# A nanobody interface with a Clostridium DUF5348 protein

## The starting design

The starting design was a 122-residue nanobody (VHH) set against a DUF5348 domain-containing protein from Clostridium. All structures and binding effects were computed, and none was measured. Residues are numbered sequentially along each chain, without an antibody numbering scheme.

Target: MNKKYIKAKLTTEKTLGMLNNIRKIASVYEFEDKQVYKALENVIESIEDFINEIEYYSKSAEVGKLYINSNGRYELNSKELYSGYPIEVYNEEYGEWNAGRIEYSNKYGGYYFYNCDEEHFALNDGMKARIRG

Starting nanobody: QVQLQESGGGLVQAGGSLRLSCAASGTGFPLSRMGWYRQAPGKEREFVATIARTGRETYADSVKGRFTISRDNAKNTVYLQMNSLKPEDTAVYYCAVPSGKYPAFPWVFGYWGQGTQVTVSS

In silico complex, binder last:
Amino acid sequence: MNKKYIKAKLTTEKTLGMLNNIRKIASVYEFEDKQVYKALENVIESIEDFINEIEYYSKSAEVGKLYINSNGRYELNSKELYSGYPIEVYNEEYGEWNAGRIEYSNKYGGYYFYNCDEEHFALNDGMKARIRG
Amino acid sequence: QVQLQESGGGLVQAGGSLRLSCAASGTGFPLSRMGWYRQAPGKEREFVATIARTGRETYADSVKGRFTISRDNAKNTVYLQMNSLKPEDTAVYYCAVPSGKYPAFPWVFGYWGQGTQVTVSS
Repeated sequence: MNKKYIKAKLTTEKTLGMLNNIRKIASVYEFEDKQVYKALENVIESIEDFINEIEYYSKSAEVGKLYINSNGRYELNSKELYSGYPIEVYNEEYGEWNAGRIEYSNKYGGYYFYNCDEEHFALNDGMKARIRG
Repeated sequence: QVQLQESGGGLVQAGGSLRLSCAASGTGFPLSRMGWYRQAPGKEREFVATIARTGRETYADSVKGRFTISRDNAKNTVYLQMNSLKPEDTAVYYCAVPSGKYPAFPWVFGYWGQGTQVTVSS
């Protein structure tokens, strides 16, 4: 990841601190205060999401293939994965990575890829995936 | 450290309703995301719903239209209103929040409550 995004994260963290201080003391009595406060909450959430994206994608990725184990859970490079665990799965058809997580549902016959970018899909043995840590 | 306490579970007949609560303590600020997962006997933990600090809601397909997540930021409390309950909703319901181990990943939950049992009889 380009080092300028690390600088952007550090700068944005300072701004987040300042906005949180304002949020703590801001009045919400007037109709206008309530509207602006809602807008401030949205900005803070977007800033937090931006910081979160940089923090996560700054971590080293370990690539491998998913295989289901005897417990019915998927593993990547001998690491057992469970509900809520973040993963990225390679879409062979479009030649691109999708971000998301592993979740469990009978709708998909068990563990599936909760896709943050596109439709969710069932996991299968041999799918190319990566975890960060 | 964040501590989570769920309440409001119980036994209910199919078609009935329950309201779960989860109070978070150990922080001075509203948590960015809060969520609910559930685990039925012999099954793995299943995603149910999440809510952002701003109130933006996300639901599993199996509960859309029947369950409503909400939060009270002043109390650091998340709620799950469960309507039109079905026997397949029977599970231990867990409240979850992001951990310091994964502070940057809003759907990775690191703190879990002890759970509250919901049983839906047919």

The nanobody's R33 (CDR1), R53 and R56 (CDR2) formed salt bridges along an acidic helical face of the target, carrying E45, E48 and D49. In CDR3, A104 rested on target N52, F105 on target Y56 and P86, W107 on target R101, and V108 on target P86. Framework residues E44 and D61 paired with target R73 and K107.

Each candidate carried substitutions in the nanobody and was compared with the baseline, the best design up to that point.

## CDR3 positions 101 to 107

The first candidate combined P103->K, F105->I and P106->Q in CDR3, and predicted affinity was essentially unchanged. Isoleucine lost the phenylalanine's packing against target Y56 and P86, while Q106 brushed those residues and others nearby. K103, like the proline, only grazed target N52. Losses and gains may have cancelled, and the starting design remained the baseline.

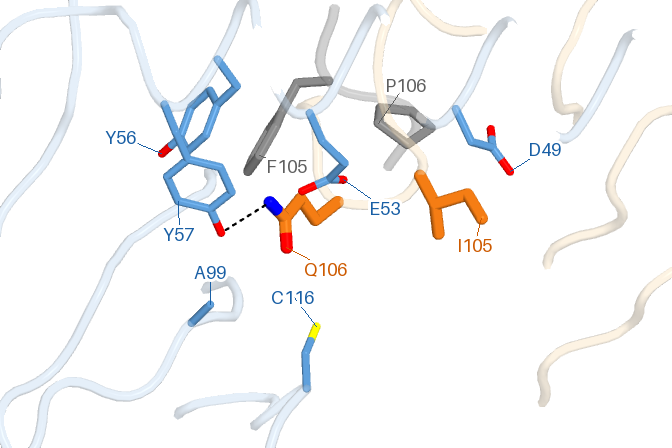
F105->I and P106->Q near target E53, Y56 and Y57, with the old binder overlaid on the new pose, old side chains gray, new ones orange and target residues blue. The close-ups each come from a single predicted structure, whose polar contacts are dashed; only those that persist from model to model count as bonds in the text.

With A104->G, computed binding went down. The alanine had packed against target N52, and the glycine variant could not be placed reliably. Removing the methyl group probably cost both that contact and some loop rigidity.

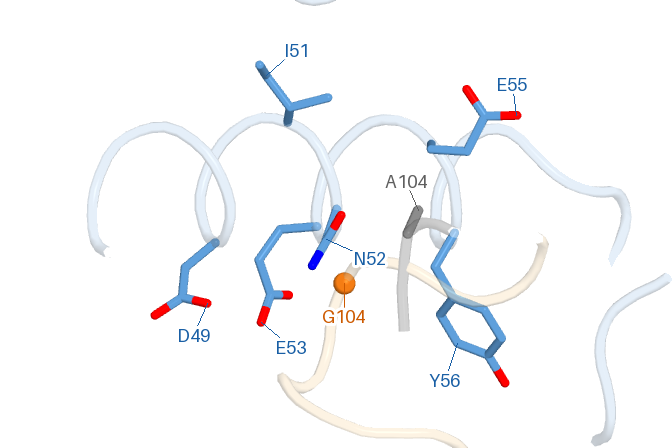
A104->G beside target N52, E55 and Y56, with the variant overlaid on the earlier pose.

A104->Y made the nanobody more likely to bind, by the model. Tyrosine kept the contact with target N52, and framework D61 gained packing against target K107. The ring plausibly covered more of the helix than a methyl group could. This candidate became the baseline.

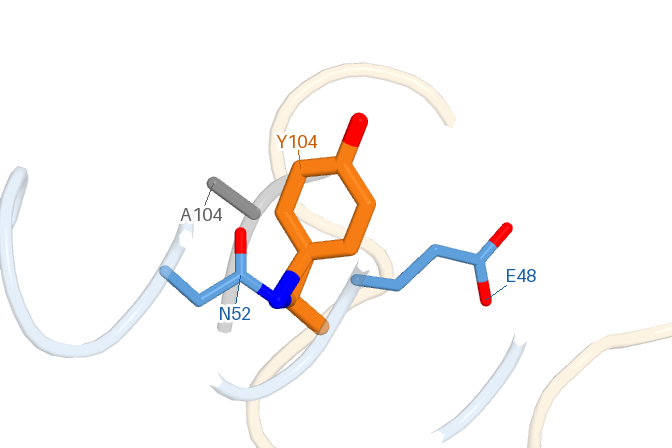
A104->Y near target E48 and N52, with the old binder overlaid on the new pose.

Predicted affinity rose when K101->A, P103->R and W107->Y were introduced together. Position 101 made no lasting contact before or after, but R103 formed a new salt bridge with target E55. Y107 retained the tryptophan's packing on target R101, though not on G84 or P86.

The nanobody's Y104 now reached target E55, and framework E46 and F47 hydrogen-bonded to the backbone of target N106 and Y104, respectively. The R33 salt bridge to target E45 was lost, as were framework contacts from Y37 to target E103 and R45 to target S83. No substitution could be credited alone, and all three were carried forward.

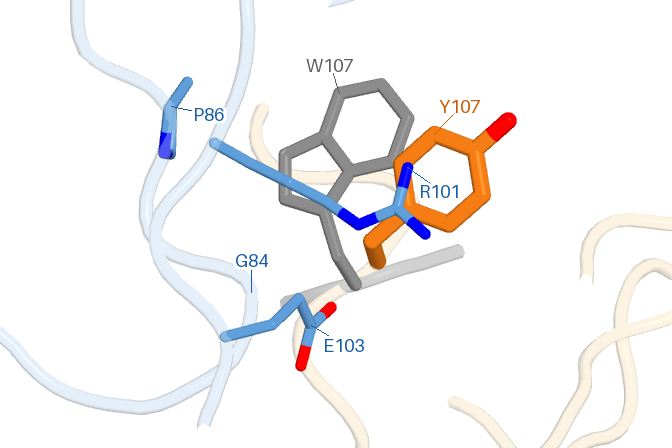
W107->Y among target G84, P86, R101 and E103.

## CDR2 and the packing of CDR3

The predicted effect of R53->D and Y59->H in CDR2, together with Y102->W in CDR3, was strongly negative. No dependable pose emerged. Although close to the like-charged target R23, R53 had formed salt bridges with target E41 and E48, whereas both tyrosines had been marginal. Placing aspartate among glutamates was a likely cause, but it was not tested separately.

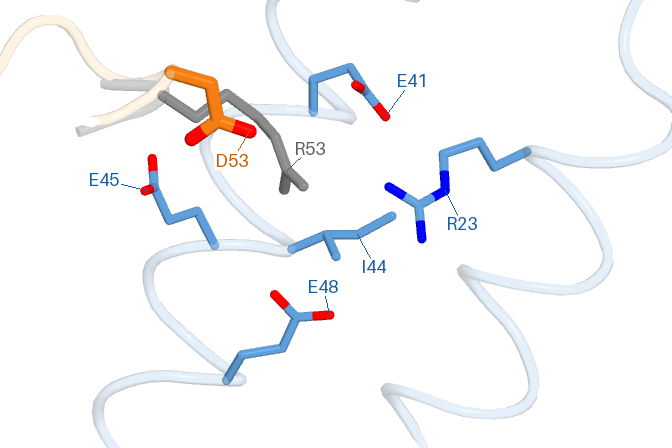
R53->D near target R23, E41, E45 and E48, with the variant overlaid on the earlier pose.

F105->I on its own sent computed binding sharply down. Phenylalanine had packed against target Y56, Y85 and P86, but isoleucine held only Y56. The nanobody shifted, trading the backbone-directed bonds of E46 and F47 for the earlier R33, Y37 and R45 contacts. A flat ring seemed better able to span this patch in the current pose. The first candidate had tolerated isoleucine, but in a different loop that included Q106.

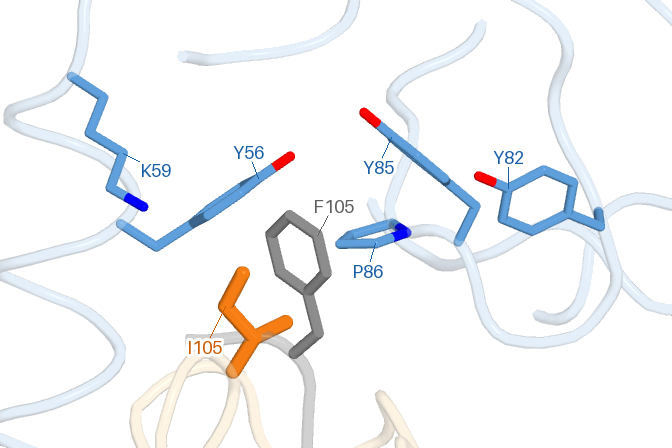
F105->I facing target Y56, Y85 and P86.

A candidate with R56->K, Y102->H and F105->I was less likely to bind, by the model. Lysine did not maintain the arginine's salt bridge to target D49, and I105 left the aromatic patch. The pose moved and R103 parted from target E55. H102 gained a hydrogen bond to target E53, which may have softened the loss.

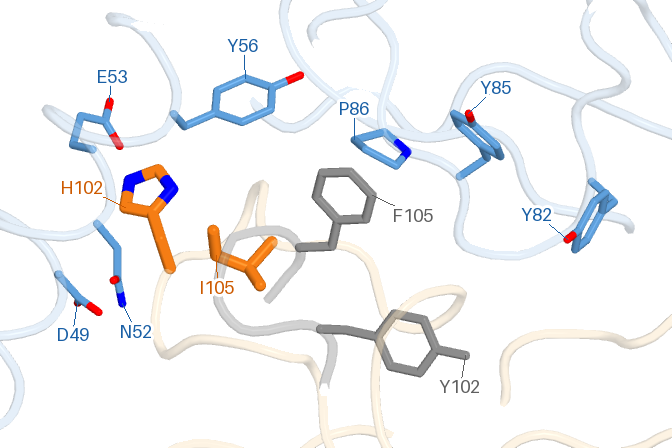
F105->I and Y102->H near target E53, Y56, Y85 and P86.

Predicted affinity fell with V108->P in CDR3. Valine had lain against target Y82 and G84, whereas proline met Y85 in a displaced pose, and E46 lost its bonds to target S105 and N106. Proline's constrained backbone may have redirected the loop.

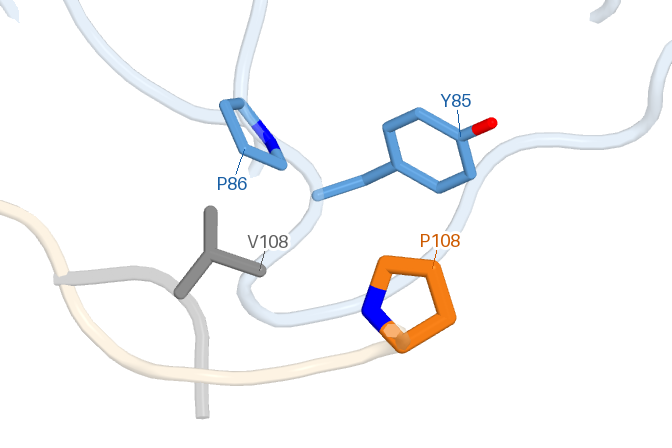
V108->P beside target Y85 and P86, with the old binder overlaid on the new pose.

## The acidic helix and the neighboring strands

Combining S32->Y and R33->T in CDR1 with Y104->E lowered predicted affinity greatly. The model found no convincing arrangement. The CDR1 residues had made only glancing contacts, while the nanobody's Y104 had packed on target E55 and K59. Losing the ring and adding a carboxylate near target E55 could explain the result, although the CDR1 changes may have contributed.

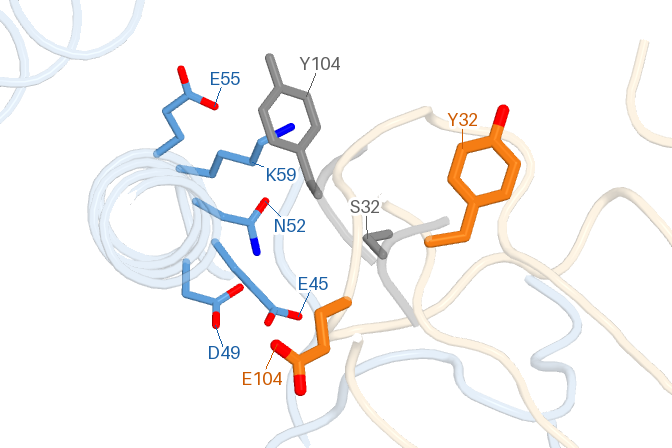
Y104->E and S32->Y along target E45, D49, E55 and K59, with the variant overlaid on the earlier pose.

For Y107->D, the predicted effect was strongly negative. The tyrosine had packed against target R101, and the variant lacked a reliable pose. Aspartate might seem a natural partner for arginine, but both tryptophan and tyrosine had been accommodated here, suggesting that a broad ring mattered more than opposite charge.

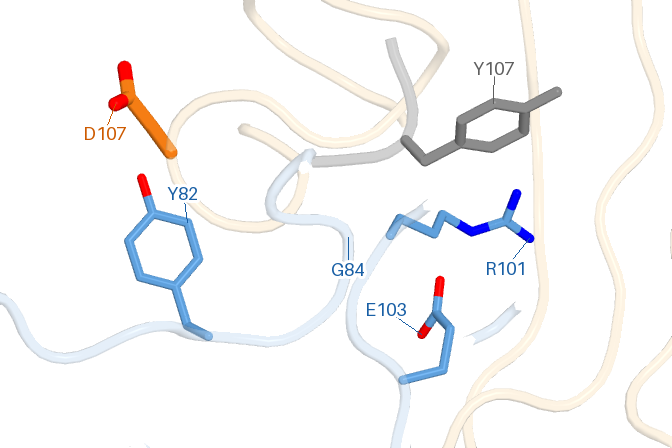
Y107->D near target R101 and E103, with the variant overlaid on the earlier pose.

Computed binding dropped steeply with T54->D in CDR2. Threonine had packed on target N42 and E45, with a backbone hydrogen bond to E45. The aspartate variant could not be positioned with confidence, consistent with repulsion from the acidic helix.

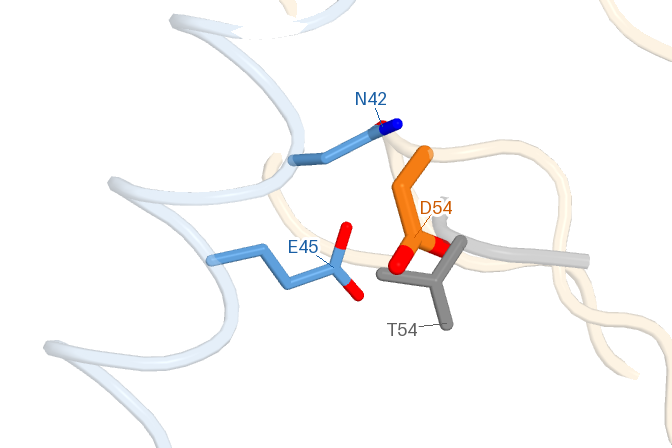
T54->D beside target N42 and E45.

V108->T left the nanobody less likely to bind, by the model. Threonine resembles valine in shape, yet it lost the packing on target Y82 and only skimmed G84 and P86. The pose shifted, breaking hydrogen bonds from E46 and F47. Replacing a methyl with a hydroxyl apparently suited this surface poorly.

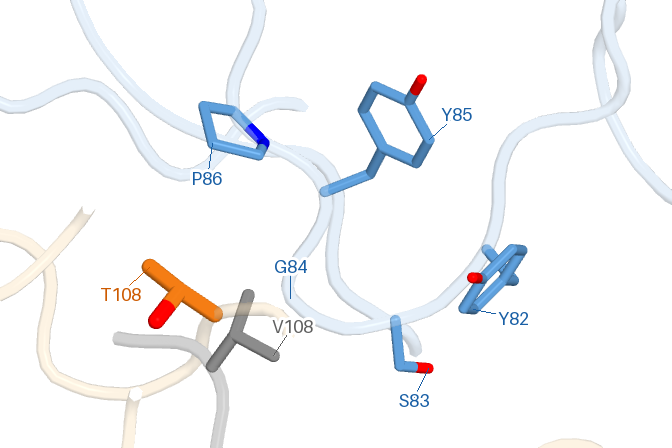
V108->T near target Y82, G84 and P86.

With A52->S in CDR2, predicted affinity rose markedly. Alanine had scarcely reached target E45, whereas the serine hydroxyl hydrogen-bonded to it. T54 and R56 gained hydrogen bonds to target N42 and S46, and the nanobody's Y104 packed on target N52 again. A small, neutral donor appeared to seat the whole loop more closely on the helix. This candidate became the baseline.

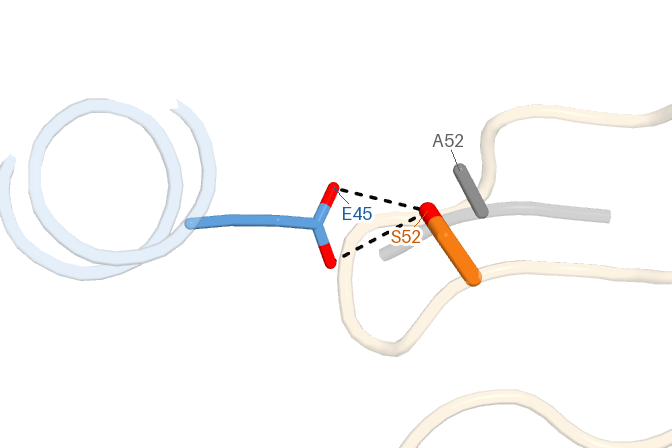
A52->S beside target E45.

## CDR3 support and peripheral contacts

P106->G had a large negative predicted effect. Proline had only grazed target N52, but with glycine the pose moved, and the nanobody's Y104 and F105 lost packing on target E55 and Y85, respectively. Glutamine had been tolerated here in an earlier combination, so glycine's flexibility was a more plausible cause than a strict need for proline.

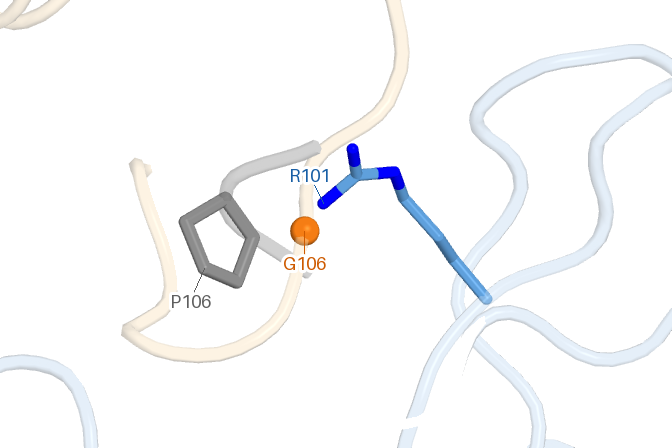
P106->G near target R101, with the old binder overlaid on the new pose.

F109->I in CDR3 made binding much less likely, by the model. F109 had no persistent target contact, yet the variant gave no trustworthy pose. Interface contacts did not explain this, though the ring may have supported the loop from within.

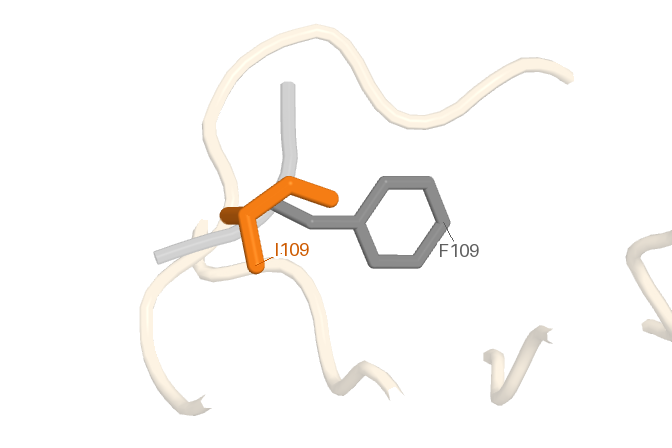
F109->I, with the variant overlaid on the earlier pose and no target residue close enough to draw.

Computed binding went down for R33->M, T58->D and Y102->G together. Neither residue at position 33 held the target, and glycine removed a faint contact with target Y82. D58 in CDR2 gained a hydrogen bond to target Y114, but the nanobody shifted and lost bonds from E46, F47 and T54. The individual contributions could not be separated.

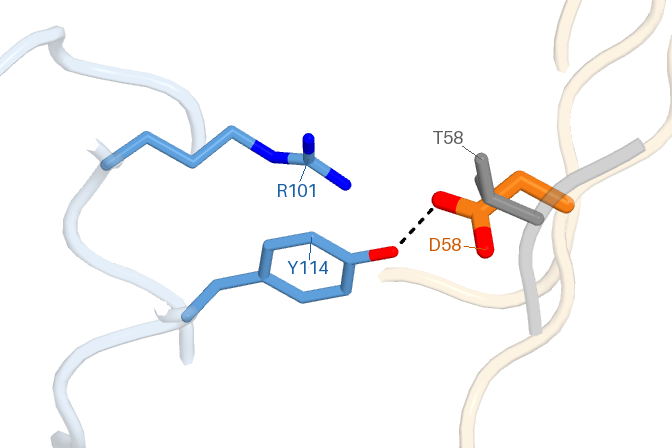
T58->D near target R101 and Y114.

V108->T was tried again, now alongside S52, and predicted affinity fell sharply. As before, packing on target Y82 and G84 gave way to light contact, and hydrogen bonds from E46 and F47 broke as the pose moved. The improved CDR2 did not rescue the substitution.

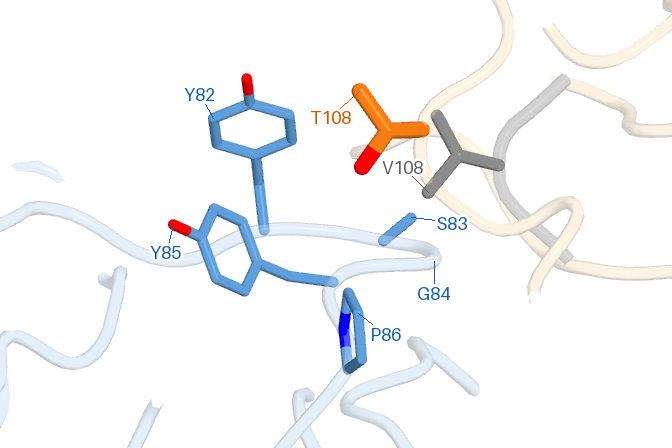
V108->T facing target Y82, G84 and P86.

The combination of Y102->G, F105->I and F109->I had a strongly negative predicted effect. No credible pose remained after removing these CDR3 rings, of which only F105 had packed firmly on the target. This agreed with the large predicted losses from F105->I and F109->I individually.

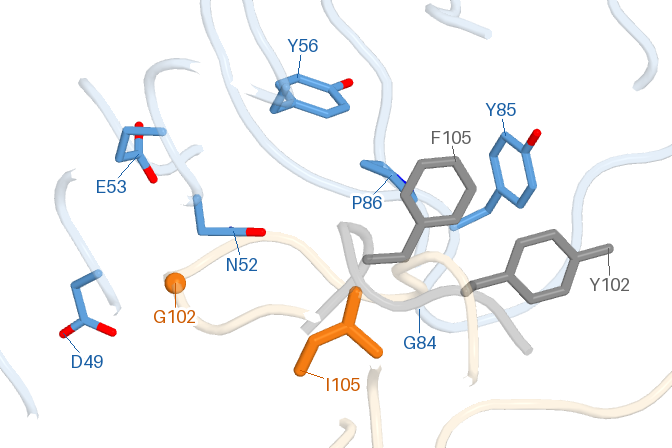
F105->I and Y102->G near target Y56, Y85 and P86.

## The resulting interface

The best design carried A52->S, K101->A, P103->R, A104->Y and W107->Y. Its interface was modelled with confidence, and its predicted affinity was far above that of the starting design.

Final nanobody: QVQLQESGGGLVQAGGSLRLSCAASGTGFPLSRMGWYRQAPGKEREFVATISRTGRETYADSVKGRFTISRDNAKNTVYLQMNSLKPEDTAVYYCAVPSGAYRYFPYVFGYWGQGTQVTVSS

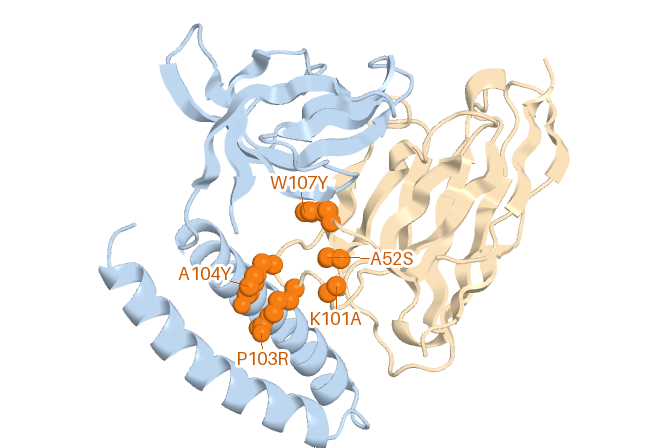
The final complex, with the target pale blue, the nanobody pale orange and side chains that differ from the start as orange spheres.

Against the target's acidic helix, the predictions favored neutral hydrogen-bond donors at nanobody positions 52 and 54, with arginines retained at 53 and 56. In CDR3 they favored tyrosine at 104 against target N52, E55 and K59, phenylalanine at 105 against Y56, Y85 and P86, an aromatic ring at 107 against R101, and valine at 108 against Y82 and G84. Framework E44, E46, F47 and D61 completed the interface, and the bonds from E46 and F47 were repeatedly lost in candidates with lower computed binding.

The predictions disfavored acidic side chains facing the helix or at 107, glycine at 104 or 106, and threonine or proline at 108. They also favored keeping F109, even though it made no steady contact with the target.